# Interface swaps in a minibinder against a bacterial DUF4258 protein

Target, a bacterial DUF4258 domain-containing protein (possibly one domain of it): MELIMDEIRKLAKKRKIKWQNHMIQRMRERNITRTDVLECIQEGEIIEQYNKDYPYPSCLIMGRTKKGNVLHVVCAVGEGWLWFITAYYPSEDEWCDDFKTRRNKE

Starting minibinder, 75 residues: MSKTIKVKVPKSKVKSPKDLKRLAKKEAKKLGYMSRRYLNDLSYKELAKIMEKQKDEDYYVIELPDSFKDLKNLQ

Predicted structure:
């Protein structure tokens, strides 16, 4: 099942969000706030679909925070919840200048 | 108490941090599809630091959360 960006935004608006321990740890290590993540969801787009992920399908979202930072957020949707898995600032070593396209797909 | 799983990649197969990330994702996929998503957030720079500090003689070892249990342990 492909995830739909508008459905993800609806879950976030309803505060149907679960923050995984790994997500919280990475956010702390990288100075990413919950506000940064929510802004990324508000303005962002799904750039990769992981439909076969277990226990729930997941996706990679790219979006900008109000501070101007590009953020990548991995989330899953299941059992009526939006599950934030991890977040990071994408590296130019791995991502093209648009931060949507992987470099060197070899 | 979150459980973790270990992903092991033979050092002999790894020429760069890019190789380590690719092969670790492949191994993590065998443990469960979600397990490899935790690797998405490791930059090549961070992976290089893991490679420099690895104590095991034959393997690079990356610890990941147990995907299903960790999904249910929320803040």
């Amino acid at each position: 099942m492909e995830l739909i960006m508008d459905e993800i935004r609806k879950l976030a608006k309803k505060r149907k969000i679960k923050w995984q321990n790994h997500m919280i740890q990475r956010m702390r290590e990288r100075n990413i706030t919950r506000t940064d993540v929510l802004e990324c969801i508000q303005e962002g787009e799904i750039i990769e679909q992981y439909n076969k992920d277990y226990p729930y399908p997941s996706c990679l979202i790219m979006g900008r925070t109000k501070k101007g930072n590009v953020l990548h957020v991995v989330c899953a949707v299941g059992e009526g919840w939006l599950w934030f898995i991890t977040a990071y600032y994408p590296s130019e070593d791995e991502w093209c200048d648009d931060f949507k396209t992987r470099r060197n797909k070899e | 108490m979150s459980k973790t799983i270990k992903v092991k990649v033979p050092k002999s197969k790894v020429k760069s941090p890019k190789d380590l990330k690719r092969l670790a994702k492949k191994e993590a996929k065998k443990l469960g599809y979600m397990s490899r998503r935790y690797l998405n957030d490791l930059s090549y720079k961070e992976l290089a630091k893991i490679m420099e500090k690895q104590k095991d003689e034959d393997y690079y070892v990356i610890e990941l959360p147990d995907s299903f249990k960790d999904l249910k342990n929320l803040q």

The site spanned target strands bearing Gln20, Tyr50, Trp83 and Ile85, neighbouring loops, and a helix bearing His22, Arg26 and Arg30. The binder met it mainly through its second helix, with additions from its other helices and its C-terminal loop. All structures were computed, and every effect reported here rested on a prediction model's assessment of the interface, not on measurement.

## The second helix and its flanking contacts

The starting design served as the current lead. The first mutant combined Lys21Leu with Tyr38Glu. Binder Lys21 had formed a salt bridge with target Glu94, while Tyr38 had hydrogen-bonded to target Gln20 and rested against His22 and Ile85. It ranked far worse, and no reliable pose emerged. Losing the charge pair, or placing a carboxylate where a ring had covered nonpolar surface, could explain this.

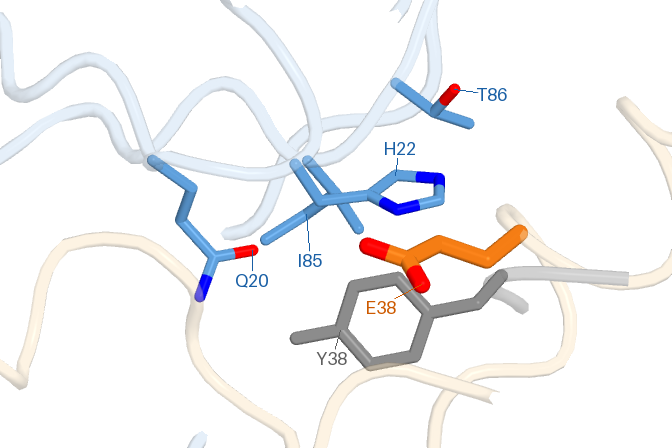
Tyr38Glu overlaid on the earlier pose, with the old side chain gray, the new one orange, and target Gln20, His22, Ile85 and Thr86 blue. Only one of the repeated predictions is pictured each time, with dashes for its possible hydrogen bonds; some don't hold up in repeat predictions, and the text doesn't count them.

Next, Tyr38Ser replaced the same ring, and Leu71His changed a loop residue that had leaned on target Trp83. The pair was predicted to be severely damaging. The binder could not be placed with confidence. Both mutants so far had removed Tyr38, suggesting that it mattered, although neither isolated it.

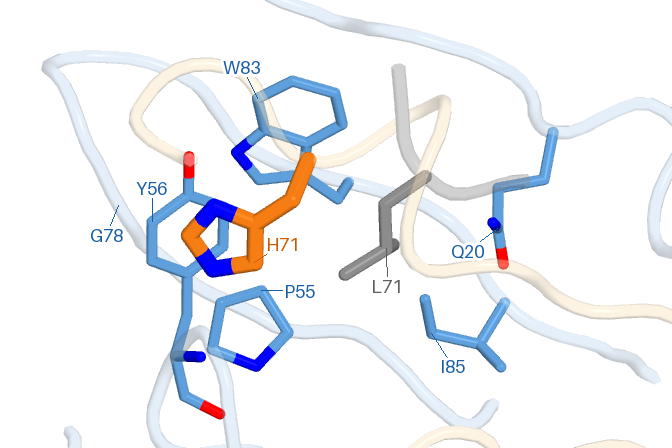
Leu71His overlaid on the earlier pose, near target Pro55, Tyr56, Trp83 and Ile85.

Leu71Phe was then paired with Arg37His, at a position that had touched target Tyr50 and formed a salt bridge with Asp53. This mutant was predicted to bind more tightly and became the current lead. Binder His37 hydrogen-bonded to target Asp53 and Ser58 and lay against Tyr50 and Val74, while binder Arg36 took over the salt bridge. Phe71 reached target Gln20, Pro55, Tyr56, Ala76, Trp83 and Ile85. The phenyl ring probably filled this largely hydrophobic patch better, and histidine probably suited its partly polar niche, but their contributions could not be separated.

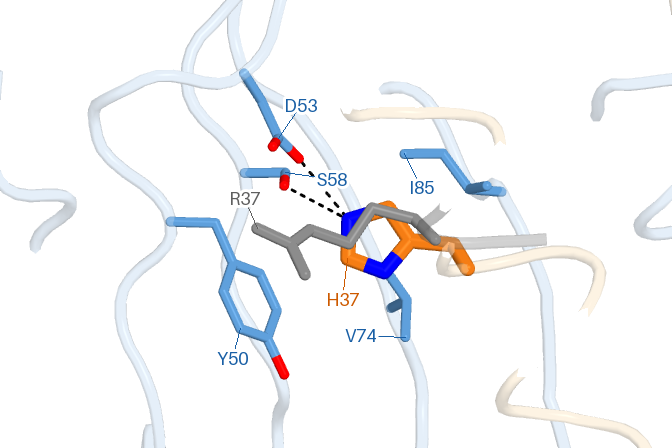
Arg37His among target Tyr50, Asp53, Ser58, Val74 and Ile85.

## Around target Tyr50 and Asp53

Met34Lys, Arg36Ala and the reversion His37Arg came together. Binder Met34 had contacted target Asp53, Tyr54 and Ile85, and both Arg36 and His37 had engaged target Tyr50 and Asp53. The combination was expected to hurt. Lys34 kept only target Tyr54, Ala36 made no lasting contact, and Arg37 regained its salt bridge but lacked the bond to target Ser58. Any of these losses might have contributed.

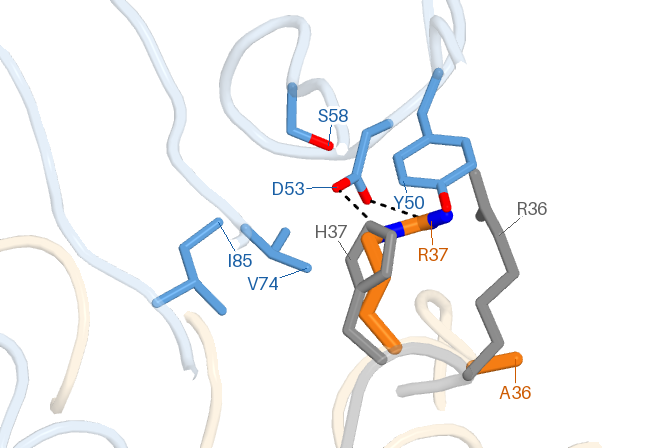
His37Arg and Arg36Ala beside target Tyr50, Asp53 and Ser58.

Another mutant carried His37Tyr, replacing the partner of target Asp53 and Ser58, and Asp70Gln, at a residue that had only grazed target Gln20. It ranked worse. Gln70 stayed peripheral, while Tyr37 packed broadly and bonded to target Asp53 but not Ser58. Arginine had missed that bond too, so histidine's polar fit may have mattered more than bulk.

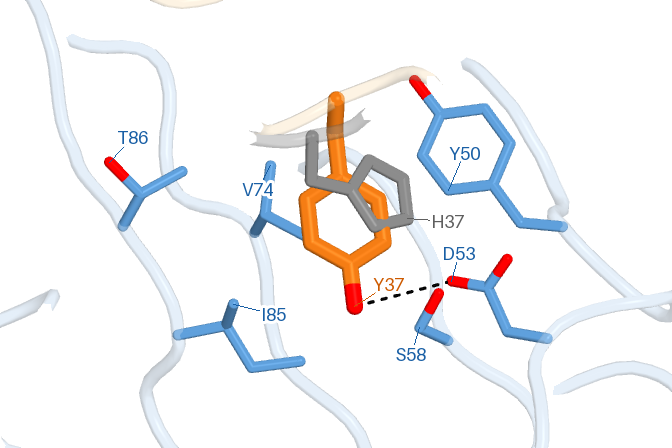
His37Tyr with target Tyr50, Asp53, Ser58, Val74 and Ile85.

## Target Arg30 and the wider interface

Arg36Ala returned alongside Glu46Asp. The old residues had formed salt bridges with target Asp53 and Arg30, respectively. These swaps were predicted to be tolerated, ranking about level with the current lead, which was retained. Asp46 preserved its bridge, whereas Ala36 lost contact. Binder Arg36 therefore seemed dispensable here, unless the two effects cancelled.

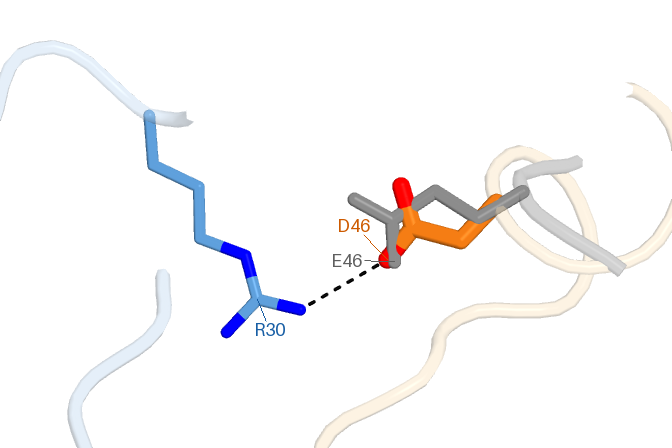
Glu46Asp opposite target Arg30.

Glu46Tyr, Phe68Ile and Phe71Met replaced the acid facing target Arg30, a ring touching target Tyr54, and the ring in the target's Trp83 patch. Far weaker binding was predicted, with no trustworthy pose to inspect. Removing a charge pair and two aromatic contacts at once was a plausible cause.

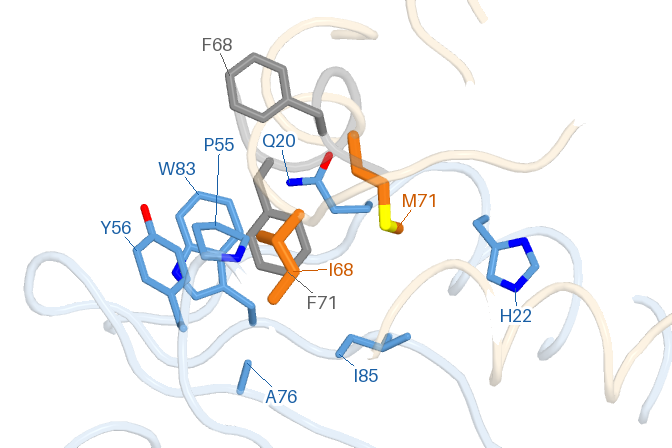
Phe71Met and Phe68Ile near target Gln20, Pro55, Tyr56, Trp83 and Ile85.

Glu46Asp, again opposite target Arg30, was next combined with Met34Leu, where methionine had lain against target Asp53, Tyr54 and Ile85. The mutant ranked better, and both swaps were carried forward. Asp46 held the salt bridge and Leu34 had no persistent target contact, so the contacts did not explain the gain.

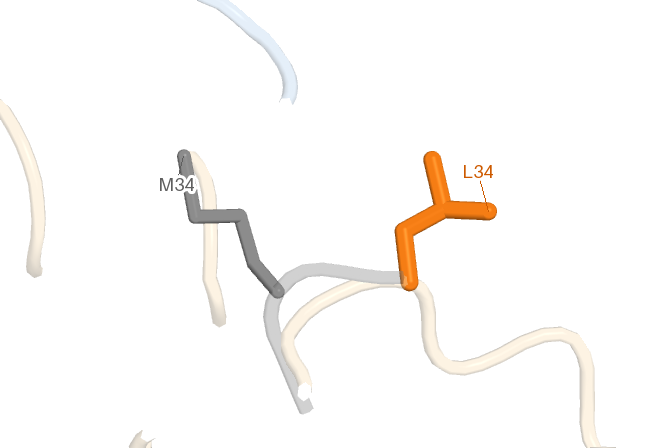
Met34Leu, with the old binder overlaid on the new pose and no target residue near enough to draw.

## Polar contacts along the second helix

Lys25Ala removed a binder side chain that had brushed target Glu106, while His37Tyr again replaced the hydrogen-bonding partner of target Asp53 and Ser58. Together they were expected to hurt badly. The binder shifted, Ala25 made no steady contact, and Tyr37 touched only target Ile85. The larger ring apparently could not reproduce histidine's bonding, though Lys25Ala may have shared the blame.

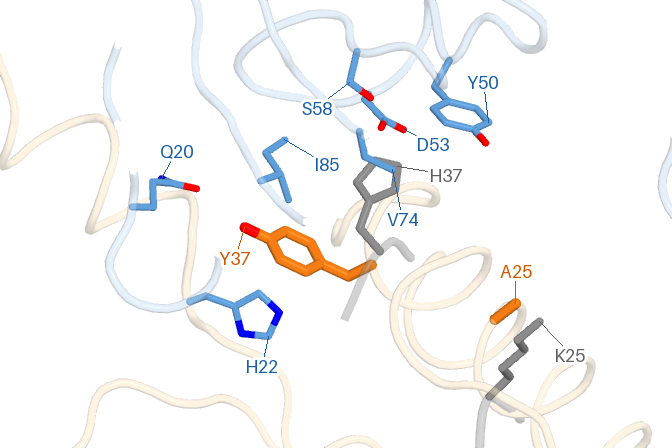
His37Tyr and Lys25Ala, with target Tyr50, Asp53, Ser58 and Ile85.

The following mutant carried Arg36Tyr and Asn73Asp. Binder Arg36 had engaged target Tyr50 and Asp53, and Asn73 had made a backbone hydrogen bond with target Asn21. It was predicted to bind more weakly. Tyr36 offered target Asp53 a hydrogen bond in place of a salt bridge, Asp73 disengaged, and binder Asp46 lost its bridge to target Arg30. The cost may have been spread over these sites.

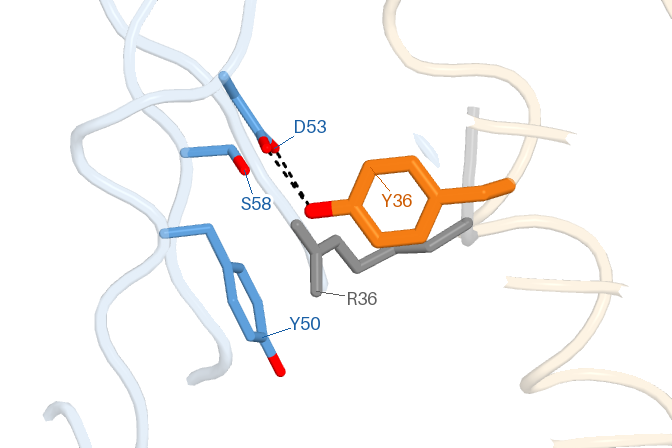
Arg36Tyr beside target Tyr50, Asp53 and Ser58.

Asp41Ser and Asp70Ser removed two binder acids. Asp70 had been marginal, but Asp41 had hydrogen-bonded to target His22 and Thr86 and paired with Arg26. This mutant ranked far worse. Ser41 retained only a backbone hydrogen bond with target Arg30 and contact with Tyr88, while Ser70 remained marginal. Short, neutral serine was probably a poor substitute for a carboxylate in the basic pocket around binder position 41.

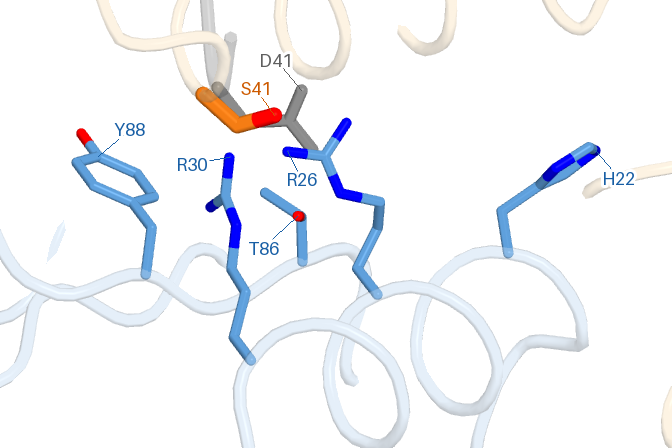
Asp41Ser among target His22, Arg26, Arg30, Thr86 and Tyr88.

## The interface rim and the C-terminal loop

Leu34Asp, Glu57Lys and Gln75Asp changed two residues without steady target contacts and a terminal one that had skimmed target Trp19, Asn21 and Ile24. The set was predicted to be advantageous and became the current lead. Asp34 sat near the like-charged target Asp53, Lys57 stayed clear, and Asp75 just reached target Arg34. The pose also shifted: binder Phe68 left target Tyr54 for Pro55, Tyr56 and Trp83, taking over the first two from binder Phe71. This repacking may have explained the gain better than the swapped residues' own contacts did.

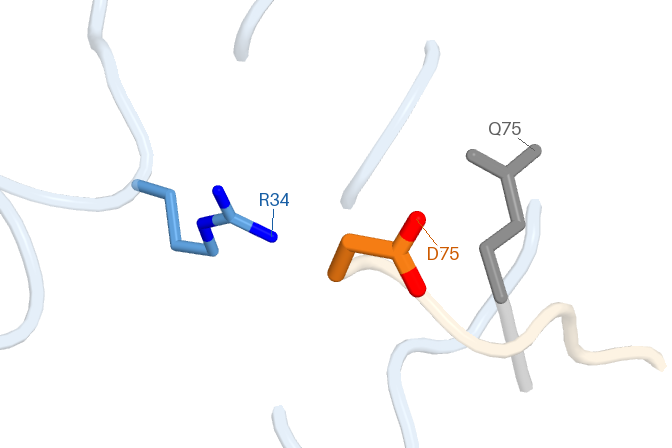
Gln75Asp near target Arg34, with the old binder overlaid on the new pose.

Lys8Arg, away from the interface, accompanied Arg36Tyr, where arginine had still rested on target Tyr50 and paired with Asp53. Much weaker binding was predicted. Neither new residue held a target contact, and binder Phe68 and Phe71 slid back toward their earlier partners. Arg36 may have helped to hold the new pose.

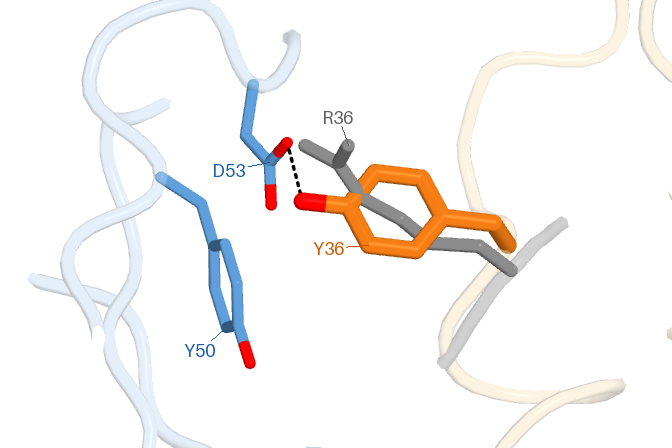
Arg36Tyr with target Tyr50 and Asp53.

Arg36Tyr was also tried with Phe68Leu and Asn73Asp. Binder Asn73 now had no steady partner, whereas Phe68 had nestled among target Gln20, Pro55, Tyr56, Ala76, Trp83 and Ile85. The trio was predicted to be highly damaging. In a shifted pose, Leu68 reached only target Tyr54 and Pro55, Tyr36 and Asp73 were disengaged, and binder Asp70 lost its bonds to target Asn21. Leucine probably filled the patch poorly, but Arg36Tyr had accompanied losses before.

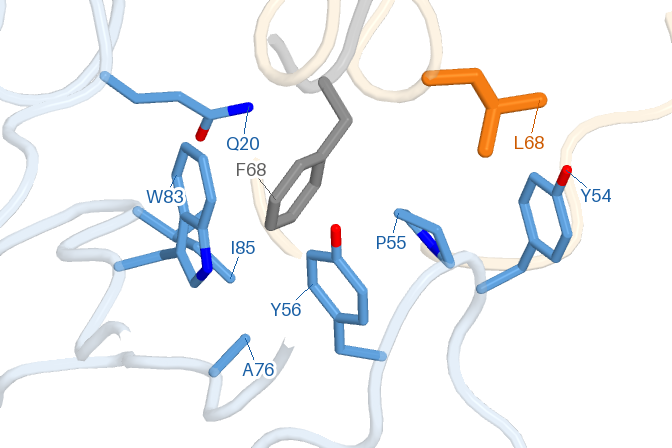
Phe68Leu near target Tyr54, Pro55, Tyr56, Trp83 and Ile85.

Phe68Leu, removing that same nestled ring, then came with Leu42Trp, at a residue lightly touching target Arg26, Arg30 and Glu94. The mutant ranked far worse. Its placement was too uncertain to read contacts from. The result fitted a need for binder Phe68, although the bulky tryptophan could also have interfered.

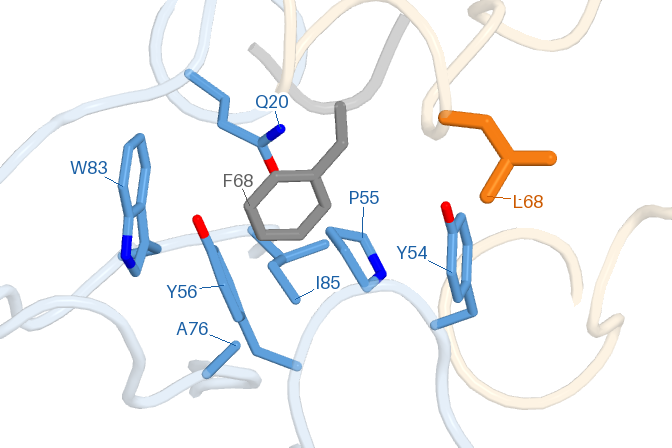
Phe68Leu with target Gln20, Pro55, Tyr56, Ala76 and Trp83.

Tyr33Gly, Asp34Leu and Ser67Gly replaced two loop residues lacking steady target contacts and the acid beside target Asp53. The swaps were expected to help, and all three entered the current lead. Leu34 settled against target Ile85, and binder Gly67 and Lys69 formed backbone hydrogen bonds with target Gln20. Relief of charge repulsion and a more pliable loop were both plausible reasons.

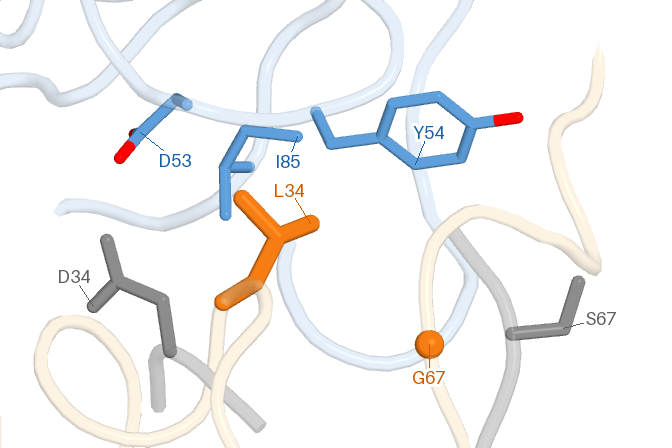
Asp34Leu and Ser67Gly with target Asp53, Tyr54 and Ile85, the old binder overlaid on the new pose.

Phe68Pro, Phe71Val and Leu74Ile altered the loop's hydrophobic face. Both rings had contacted target Trp83 and Ile85, and Leu74 had lain against target Trp19, Ile24 and Arg34. This mutant was predicted to bind far more weakly. Many contacts survived, but neither Pro68 nor Val71 reached target Ile85, and binder residues 69 and 74 lost their backbone hydrogen bonds to the target. The smaller side chains at 68 and 71 probably buried less surface.

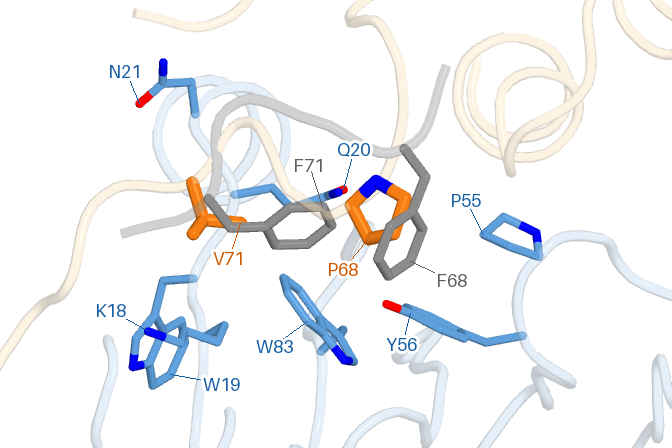
Phe71Val and Phe68Pro near target Lys18, Trp19, Gln20, Pro55, Tyr56 and Trp83.

## The whole interface

The best design carried Tyr33Gly, Met34Leu, Arg37His, Glu46Asp, Glu57Lys, Ser67Gly, Leu71Phe and Gln75Asp. It ranked far better than the start, and its interface was confidently predicted.

Final sequence: MSKTIKVKVPKSKVKSPKDLKRLAKKEAKKLGGLSRHYLNDLSYKDLAKIMEKQKDKDYYVIELPDGFKDFKNLD

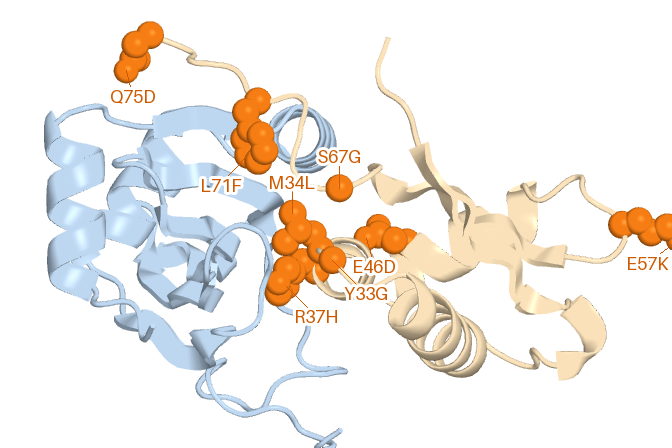
The final complex, with the target pale blue, the binder pale orange, and side chains that differ from the start as orange spheres.

The predictions favored a binder with two gripping regions, though no swap was tested alone. On the second helix, they favored histidine at 37 to bond with target Asp53 and Ser58, tyrosine at 38 against target Gln20, His22 and Ile85, and aspartate at 41 facing target Arg26 and Arg30. Support came from leucine at binder position 34, arginine at 36 and a nearby acid at 46.

In the C-terminal loop, they favored phenylalanines at 68 and 71 over target Trp83 and Ile85, leucine at 74, and a backbone able to hydrogen-bond along target Trp19, Gln20 and Asn21, perhaps aided by glycine at binder position 67. They disfavored mutants that put tyrosine at binder position 36 or 37, removed the charge at 41, or gave up the aromatic rings at 38, 68 or 71.